Biochemist: The target is a solute-binding protein family 5 domain-containing protein from Candidatus Desantisbacteria.

Target sequence: MNAYYLGINCQKKPFDDVRVRQALNYAIDKKAIIETVLQNQGVLSHGPIPSTLPGYNCKLPAYERNTQKAKELLKDAGCPNLTMKIYQKPSREALNITEGIQSQLSDVGITAKIVQVEWSALKEMINQGKCDTFYMAWLADYPDAENFLAPLFHSANFGAGGNRAQYKNEKVDKLIETAQATTDEKKRNKIYQQIETIIHDDAPMGLFMAPKGVCCASGLG

Starting minibinder: GMSPLEEFRFHLGRVARRSKKEGIPLAVQVRRFKKLYAYWTRVNPGLPALIPEEEALREFLAIANAQ

Predicted structure:
Amino acid sequence: MNAYYLGINCQKKPFDDVRVRQALNYAIDKKAIIETVLQNQGVLSHGPIPSTLPGYNCKLPAYERNTQKAKELLKDAGCPNLTMKIYQKPSREALNITEGIQSQLSDVGITAKIVQVEWSALKEMINQGKCDTFYMAWLADYPDAENFLAPLFHSANFGAGGNRAQYKNEKVDKLIETAQATTDEKKRNKIYQQIETIIHDDAPMGLFMAPKGVCCASGLG
Amino acid sequence: GMSPLEEFRFHLGRVARRSKKEGIPLAVQVRRFKKLYAYWTRVNPGLPALIPEEEALREFLAIANAQ
């Protein structure tokens, strides 16, 4: 089970400013990328938990494209004309997505440069926190919402542990740890919803999606 | 179908081979193993009686660090 995402390096200026990360989220029309670039071959996720898993929050708010809000946030952050890089491995599919993002970012005064790096070198650069932003996948070890939250967002998991955005929020760390110790499914799912709300507002990622057709086995049995 | 132990070993092998392929550092391998074992113990509470954690860790590390 995979999640594809645009990671934003939360420890690297100017992306350590939440307003810059939120501006990226307002600037990207994620539905348009899936519809036109991928020809509906992907499914937009509202957050890091895939729609096929328990704990998915269909009511999680989404950033809708708002170029005026994005420009305001960039101006307030002192970055009205931001230049940034989007790192990816050499892949035509990834390039189609990152070129779509590049085009949309140009509408808000951001010049994004796409940098293709062979996987072994890219992985090392990302894990060392050298990249501004990057497009990559997370491959889950087991089909549980916890495996989409703790590896990606717990501050103990920077780099090779899965948290390549280098995201740190101590409340999120505590909520993840509490959820890991919670056996009651309903209580655990409520904690996941709190985690996703905080992550949404902190915006460590600019896009989440999953491959199409993963969730549609059969409901008619 | 797979027995609970067969199912666990299938996923153990899958994650361990991925860890080898990706060059995951040892400390990270151990953390990922512990979460994997905890998940499958939650799915199959009898798993520790079938394979104790320390034995499962040895199998995981042997696969993940095989030449």
């Amino acid at each position: 089970m995979n999640a594809y995402y645009l990671g934003i390096n939360c420890q690297k200026k100017p992306f350590d400013d939440v307003r810059v990360r939120q501006a990226l989220n307002y600037a990207i029309d994620k539905k348009a990328i899936i519809e036109t670039v991928l020809q509906n071959q992907g499914v937009l996720s509202h957050g890091p938990i895939p729609s096929t898993l328990p704990g998915y929050n269909c009511k999680l708010p989404a950033y809708e494209r708002n170029t005026q809000k994005a420009k305001e946030l960039l101006k307030d952050a002192g970055c009205p004309n931001l230049t940034m890089k989007i790192y990816q491995k050499p892949s035509r599919e990834a390039l189609n997505i990152t070129e779509g993002i590049q085009s949309q970012l140009s509408d808000v005064g951001i010049t994004a440069k796409i940098v293709q790096v062979e996987w072994s070198a890219l992985k090392e650069m990302i894990n060392q926190g050298k990249c501004d932003t990057f497009y990559m996948a997370w491959l889950a070890d087991y089909p549980d919402a916890e495996n989409f939250l703790a590896p990606l967002f717990h501050s103990a998991n920077f780099g090779a542990g899965g948290n390549r955005a280098q995201y740190k929020n101590e409340k999120v760390d505590k909520l993840i740890e509490t959820a890991q110790a919670t056996t009651d499914e309903k209580k655990r799912n409520k904690i996941y919803q709190q985690i996703e709300t905080i992550i949404h507002d902190d915006a460590p990622m600019g896009l989440f999606m999953a491959p199409k057709g993963v969730c549609c086995a059969s409901g008619l049995g | 179908g797979m027995s609970p132990l067969e199912e666990f070993r299938f996923h153990l092998g899958r994650v361990a081979r991925r860890s080898k392929k990706e060059g995951i550092p040892l400390a990270v391998q151990v953390r990922r193993f512990k979460k994997l074992y905890a998940y499958w113990t939650r799915v199959n509470p009898g798993l520790p009686a079938l394979i104790p954690e320390e034995e499962a860790l040895r199998e995981f590390l042997a696969i993940a660090n095989a030449q």

Structural biologist: Every structure and every shift in binding here comes from computation, not measurement.

Biochemist: The first candidate swaps the binder's H to A at position 11 and K to R at position 35. H11 has no steady contact, while K35 rests against target Y142. What happens?

Structural biologist: Predicted binding is essentially unchanged, so the starting design remains the reference, the best so far. R35 adds a salt bridge to target D144 but approaches the like-charged R188. The binder also shifts, losing bonds from its R14 and E22, which may offset any gain.

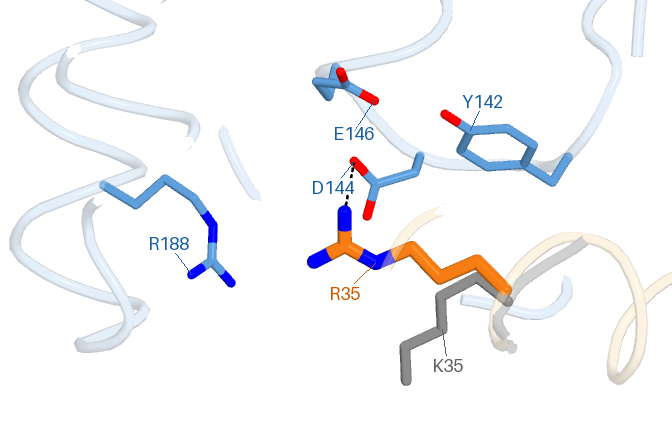
K to R at position 35 near target Y142, D144 and R188, with the old side chain overlaid in gray, the new one orange and target residues blue. These views use one predicted model apiece and draw its polar contacts as dashes; some don't hold up in repeat predictions, and the text doesn't count them.

Biochemist: What about R to M at position 14 and L to H at position 36? R14 hydrogen-bonds to the backbone of target D141, and L36 packs against target Y142.

Structural biologist: The pair is predicted to impair binding severely. M14 cannot make that bond and only grazes target L220. H36 still meets Y142, though a polar ring may suit it less. Either swap could be responsible.

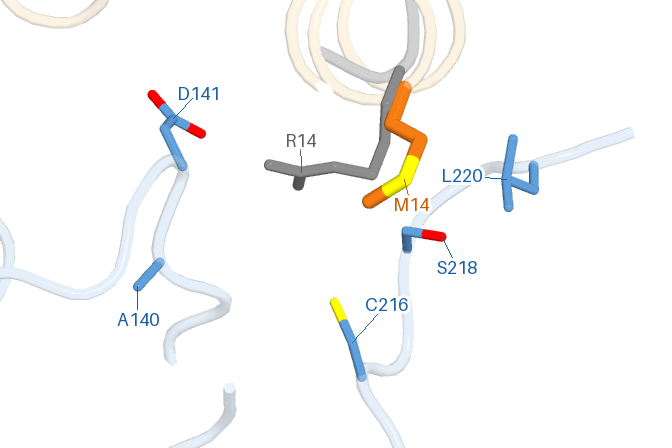
R to M at position 14, with target D141 and L220.

Biochemist: Take I to V at position 24 and R to K at position 32. The loop residue I24 brushes target A160, and R32 forms a salt bridge with target D141.

Structural biologist: Binding is predicted to stay about level. V24 gives up a marginal contact, and K32 keeps the bridge, so either positive side chain seems adequate.

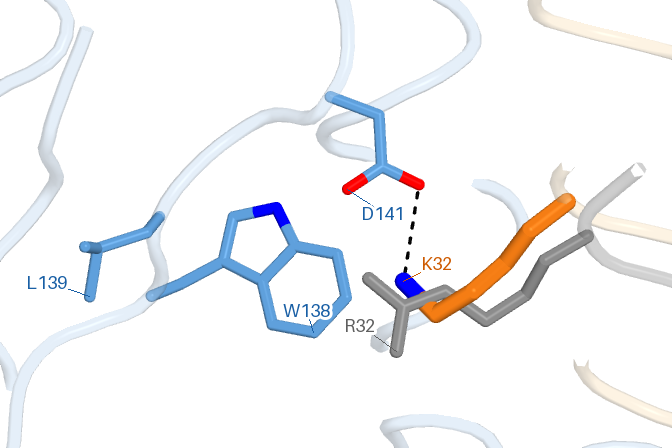
R to K at position 32, with target L139 and D141.

Biochemist: And V to G at position 15 with Y to M at position 39? V15 sits against target D141, while Y39 covers target Y142, P143 and D144.

Structural biologist: These are predicted to impair binding greatly, and the binder docks differently. G15 hardly reaches D141, and M39 retains only P143. Both probably remove support from this target loop, and glycine may also loosen the first helix.

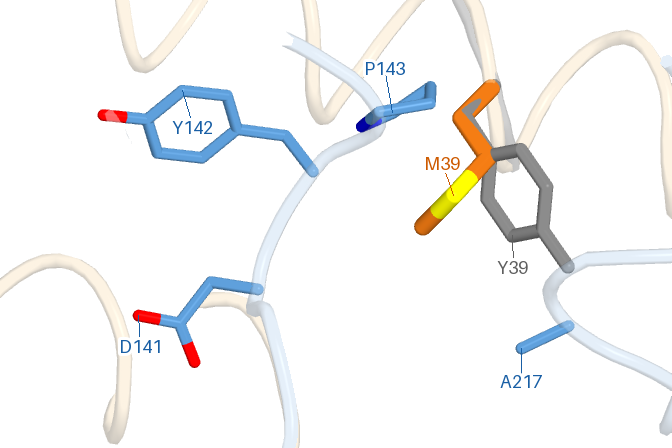
Y to M at position 39, overlaid near target Y142 and P143.

Biochemist: Now E to K at position 22 and L to K at position 36. E22 hydrogen-bonds to target W119 and forms a salt bridge with target K123; L36 leans on Y142.

Structural biologist: Together they are predicted to impair binding badly. No reliable complex emerges, so the new contacts are unknown. Plausibly K22 repels K123, or the charge of K36 is unwelcome beside an aromatic ring.

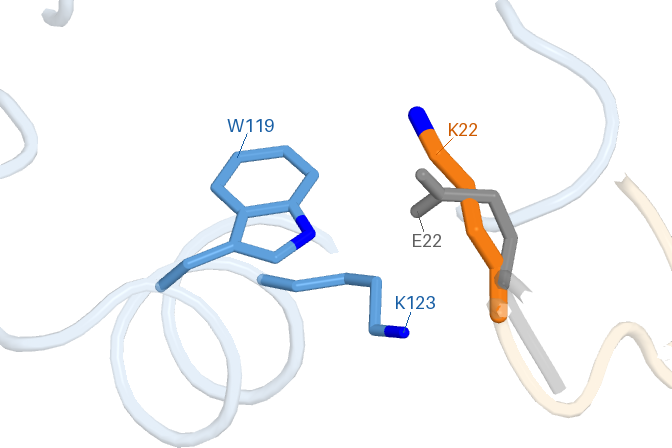
E to K at position 22, overlaid on the reference near target W119 and K123.

Biochemist: Suppose we combine V to I at position 15 with R to K at position 32, where both old residues contact target D141?

Structural biologist: There is no appreciable change in predicted binding. I15 packs as valine does, and K32 again holds the salt bridge. The extra methyl group appears tolerated.

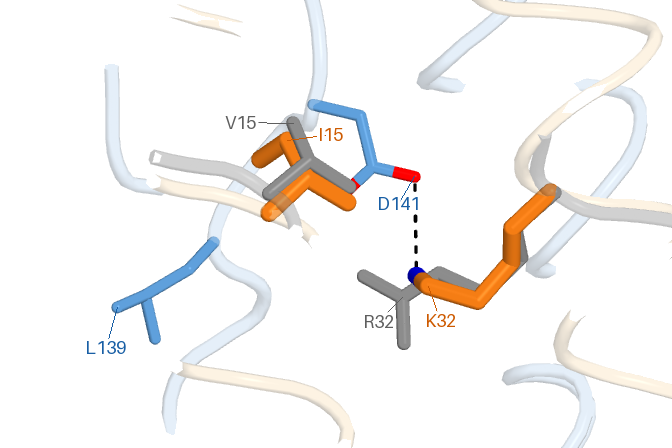
V to I at position 15 and R to K at position 32, with target L139 and D141.

Biochemist: How about R to Y at position 18 and L to W at position 36? R18 lies against target L139, and L36 against Y142.

Structural biologist: This candidate is predicted to impair binding sharply, and its placement is uncertain. The rings may be too bulky, or losing arginine's charge near the acidic D141 may matter.

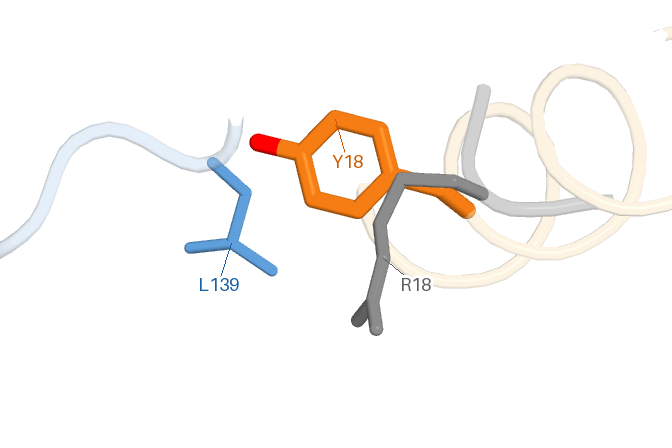
R to Y at position 18, overlaid on the reference near target L139.

Biochemist: Next comes P to D at position 25, with R to K at position 32. P25, between the helices, touches target A160; R32 pairs with D141.

Structural biologist: That is predicted to impair binding, though more moderately. D25 has no lasting contact, K32 keeps its bridge, and binder R14 gains a hydrogen bond to target A140's backbone. Since K32 is tolerated in other candidates, I suspect D25, perhaps because the loop loses proline's rigidity.

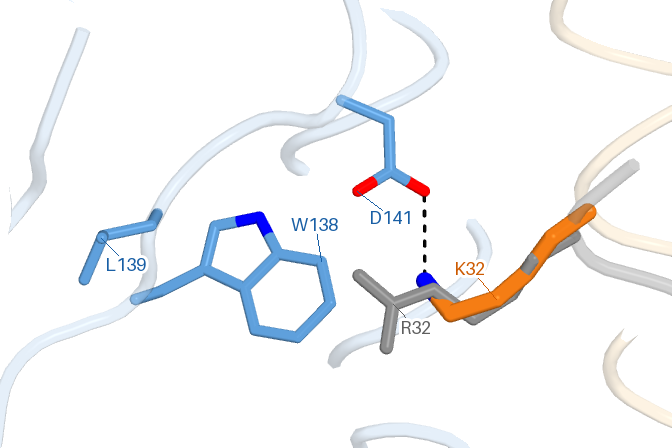
R to K at position 32, with target W138, L139 and D141.

Biochemist: What of V to L at position 15 and K to A at position 35, which pack against target D141 and Y142 respectively?

Structural biologist: They are predicted to impair binding heavily, leaving no trustworthy arrangement to inspect. Alanine may be too short to reach Y142, or leucine may fit poorly where valine and isoleucine, which branch nearer the backbone, are accepted.

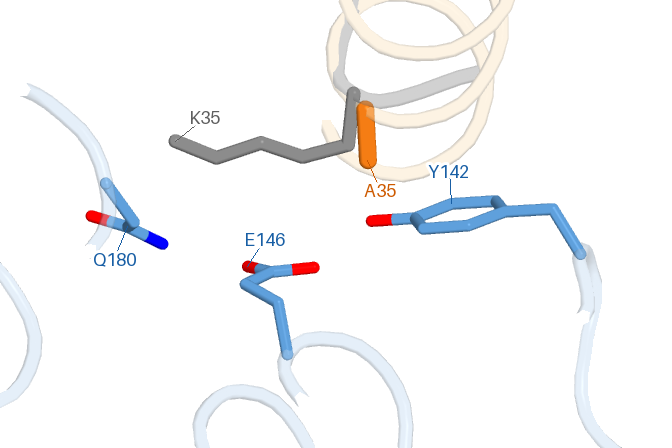
K to A at position 35, overlaid on the reference near target Y142, E146 and Q180.

Biochemist: Consider R to A at position 32 and Y to W at position 39. R32 bridges to target D141, and Y39 spans target Y142 through D144.

Structural biologist: The combination is predicted to impair binding severely, with no dependable docking. Alanine cannot form the bridge, and tryptophan may crowd the loop, but their effects cannot be separated.

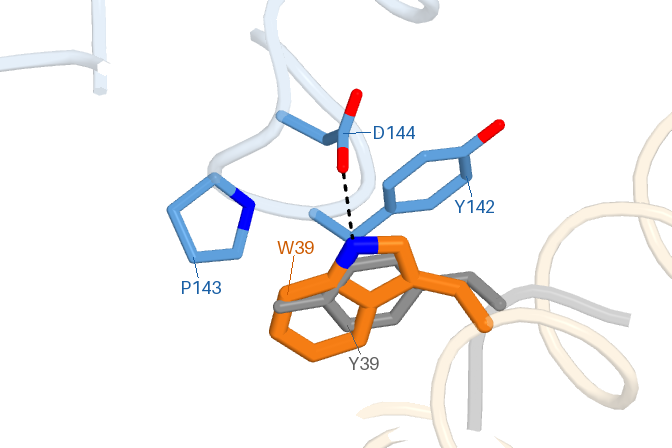
Y to W at position 39, with target Y142, P143 and D144.

Biochemist: And V to N at position 28 with Y to V at position 39? V28 meets target A160, and Y39 lies along the Y142 loop.

Structural biologist: Those are predicted to impair binding greatly. N28 loses A160, and V39 reaches only Y142. The binder shifts, its R14 trading a backbone bond to D141 for a salt bridge and contacts with L139, while its E22 loses hydrogen bonds. Reduced nonpolar packing probably outweighs the gains.

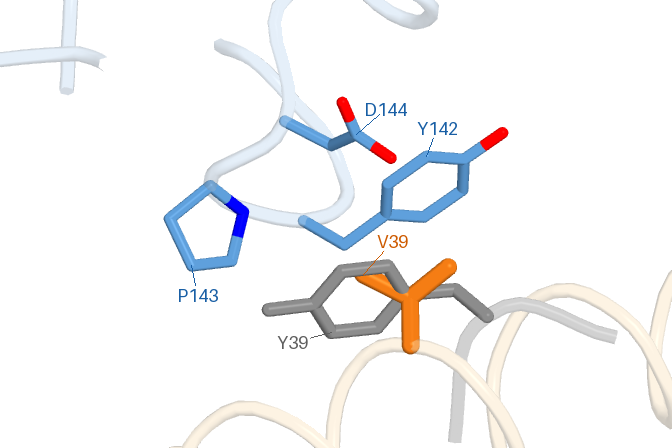
Y to V at position 39, with target Y142, P143 and D144.

Biochemist: What follows from V to A at position 28 and R to Q at position 31? V28 touches target A160, while R31 skims target A156, N157 and G161.

Structural biologist: The swaps are predicted to impair binding clearly. Neither new residue holds a contact, and binder E22 and P25 lose interactions, despite gains by R14 and R32. The shorter side chains probably cannot reach this patch.

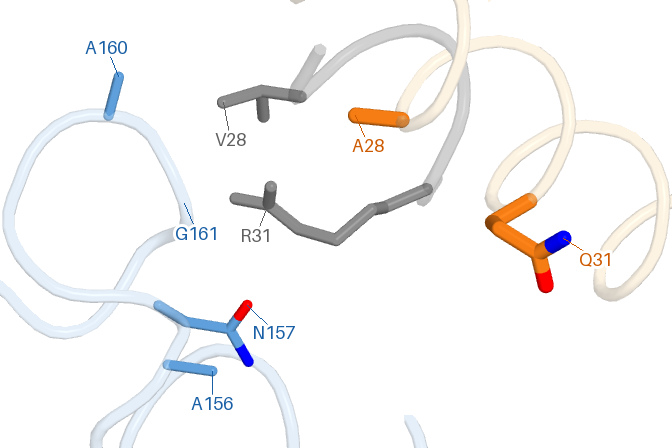
V to A at position 28 and R to Q at position 31, with target A156, N157, A160 and G161.

Biochemist: Then V to I at position 28 and K to R at position 35? V28 rests on target A160, and K35 on Y142.

Structural biologist: This pair is predicted to improve binding and becomes the reference. I28 covers both A160 and G161, R35 stays on Y142, and binder R31 gains a hydrogen bond to target A156's backbone. Binder R42 now packs against target R188, while the E22 bond to W119 and the P25 contact disappear. A larger nonpolar side chain likely suits those small target residues, though neither swap is isolated.

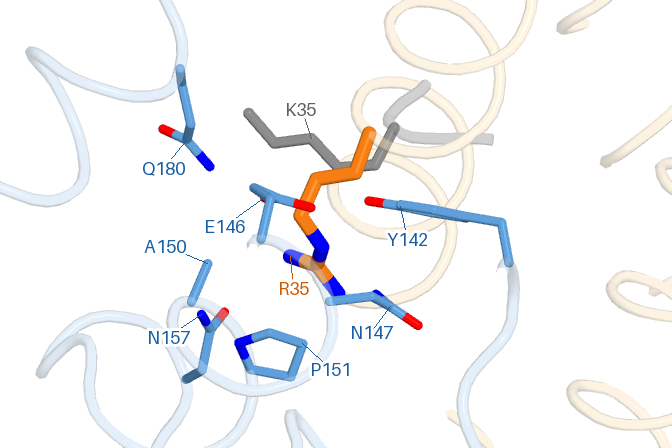
K to R at position 35, with target Y142, E146 and P151.

Biochemist: On that reference, what about R to E at position 17 and A to R at position 38? Neither old residue has a steady target contact.

Structural biologist: They are predicted to improve binding, so both carry into a new reference. R38 reaches target Q180, probably extending the interface along the second helix. E17 still makes no steady contact, but might help through overall charge or helix stability.

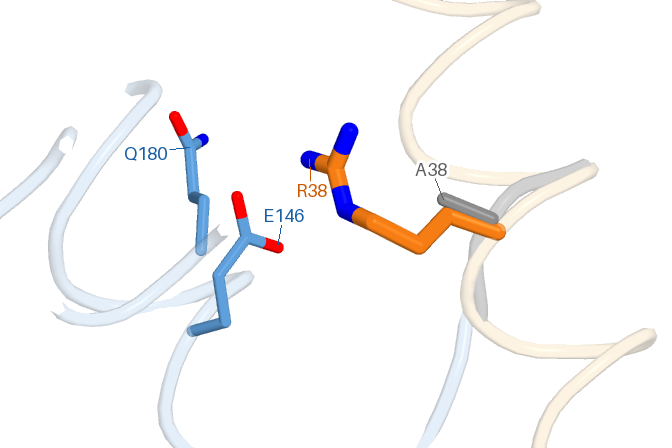
A to R at position 38, with target E146 and Q180.

Biochemist: And E to R at position 17 with R to K at position 35? E17 is off the interface, while R35 now packs against target Y142 and P151.

Structural biologist: These reversals are predicted to impair binding sharply, so the reference stands. K35 keeps Y142 and gains a salt bridge to target E146, but loses P151. Binder R31, R38 and R42 also lose their contacts with A156, Q180 and R188. Arginine's broad, flat tip may help seat this helix, although R17 could share the blame.

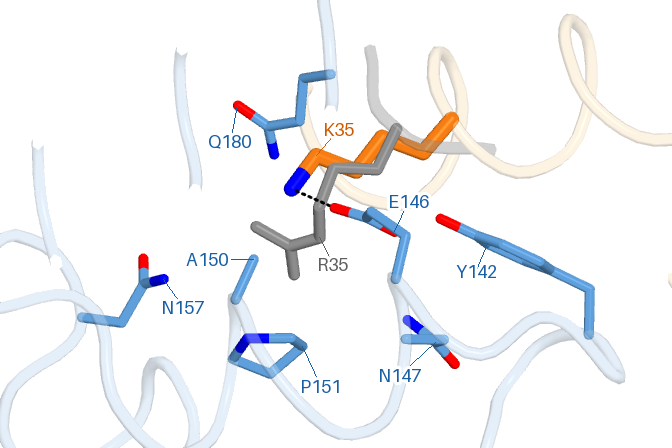
R to K at position 35, with target Y142, E146 and P151.

Biochemist: Which design is best overall?

Structural biologist: The one carrying E17, I28, R35 and R38. It is predicted to improve binding greatly over the start, with a confidently modelled interface.

Final sequence: GMSPLEEFRFHLGRVAERSKKEGIPLAIQVRRFKRLYRYWTRVNPGLPALIPEEEALREFLAIANAQ

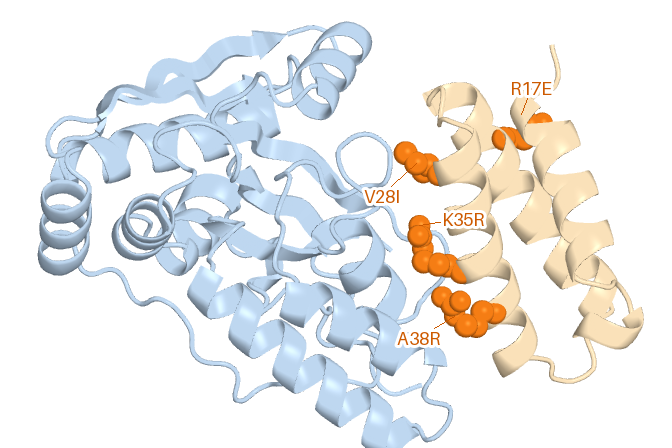
The final complex, with the target pale blue, the binder pale orange and the changed side chains as orange spheres.

Biochemist: So what does this target want?

Structural biologist: The predictions favor a binder that surrounds the target's loop from D141 to D144. Binder R14 bonds to D141's backbone, R18 and R32 pair with its charge, and V15 packs against it. Lysine can serve at 32, and isoleucine at 15. Binder L36 and Y39 cover Y142, with Y39 extending over P143 and D144, and R42 forms a salt bridge to D144.

Around that core, they favor isoleucine at 28 against target A160 and G161, and long arginines at 31 for A156 and N157, at 35 for Y142 and P151, and at 38 for Q180, alongside E17 and P25. Because the swaps come in pairs, the cautions are inferences: avoid replacing L36 or Y39, shrinking positions 15, 28 or 35, removing positive charge near D141, or putting lysine opposite target K123.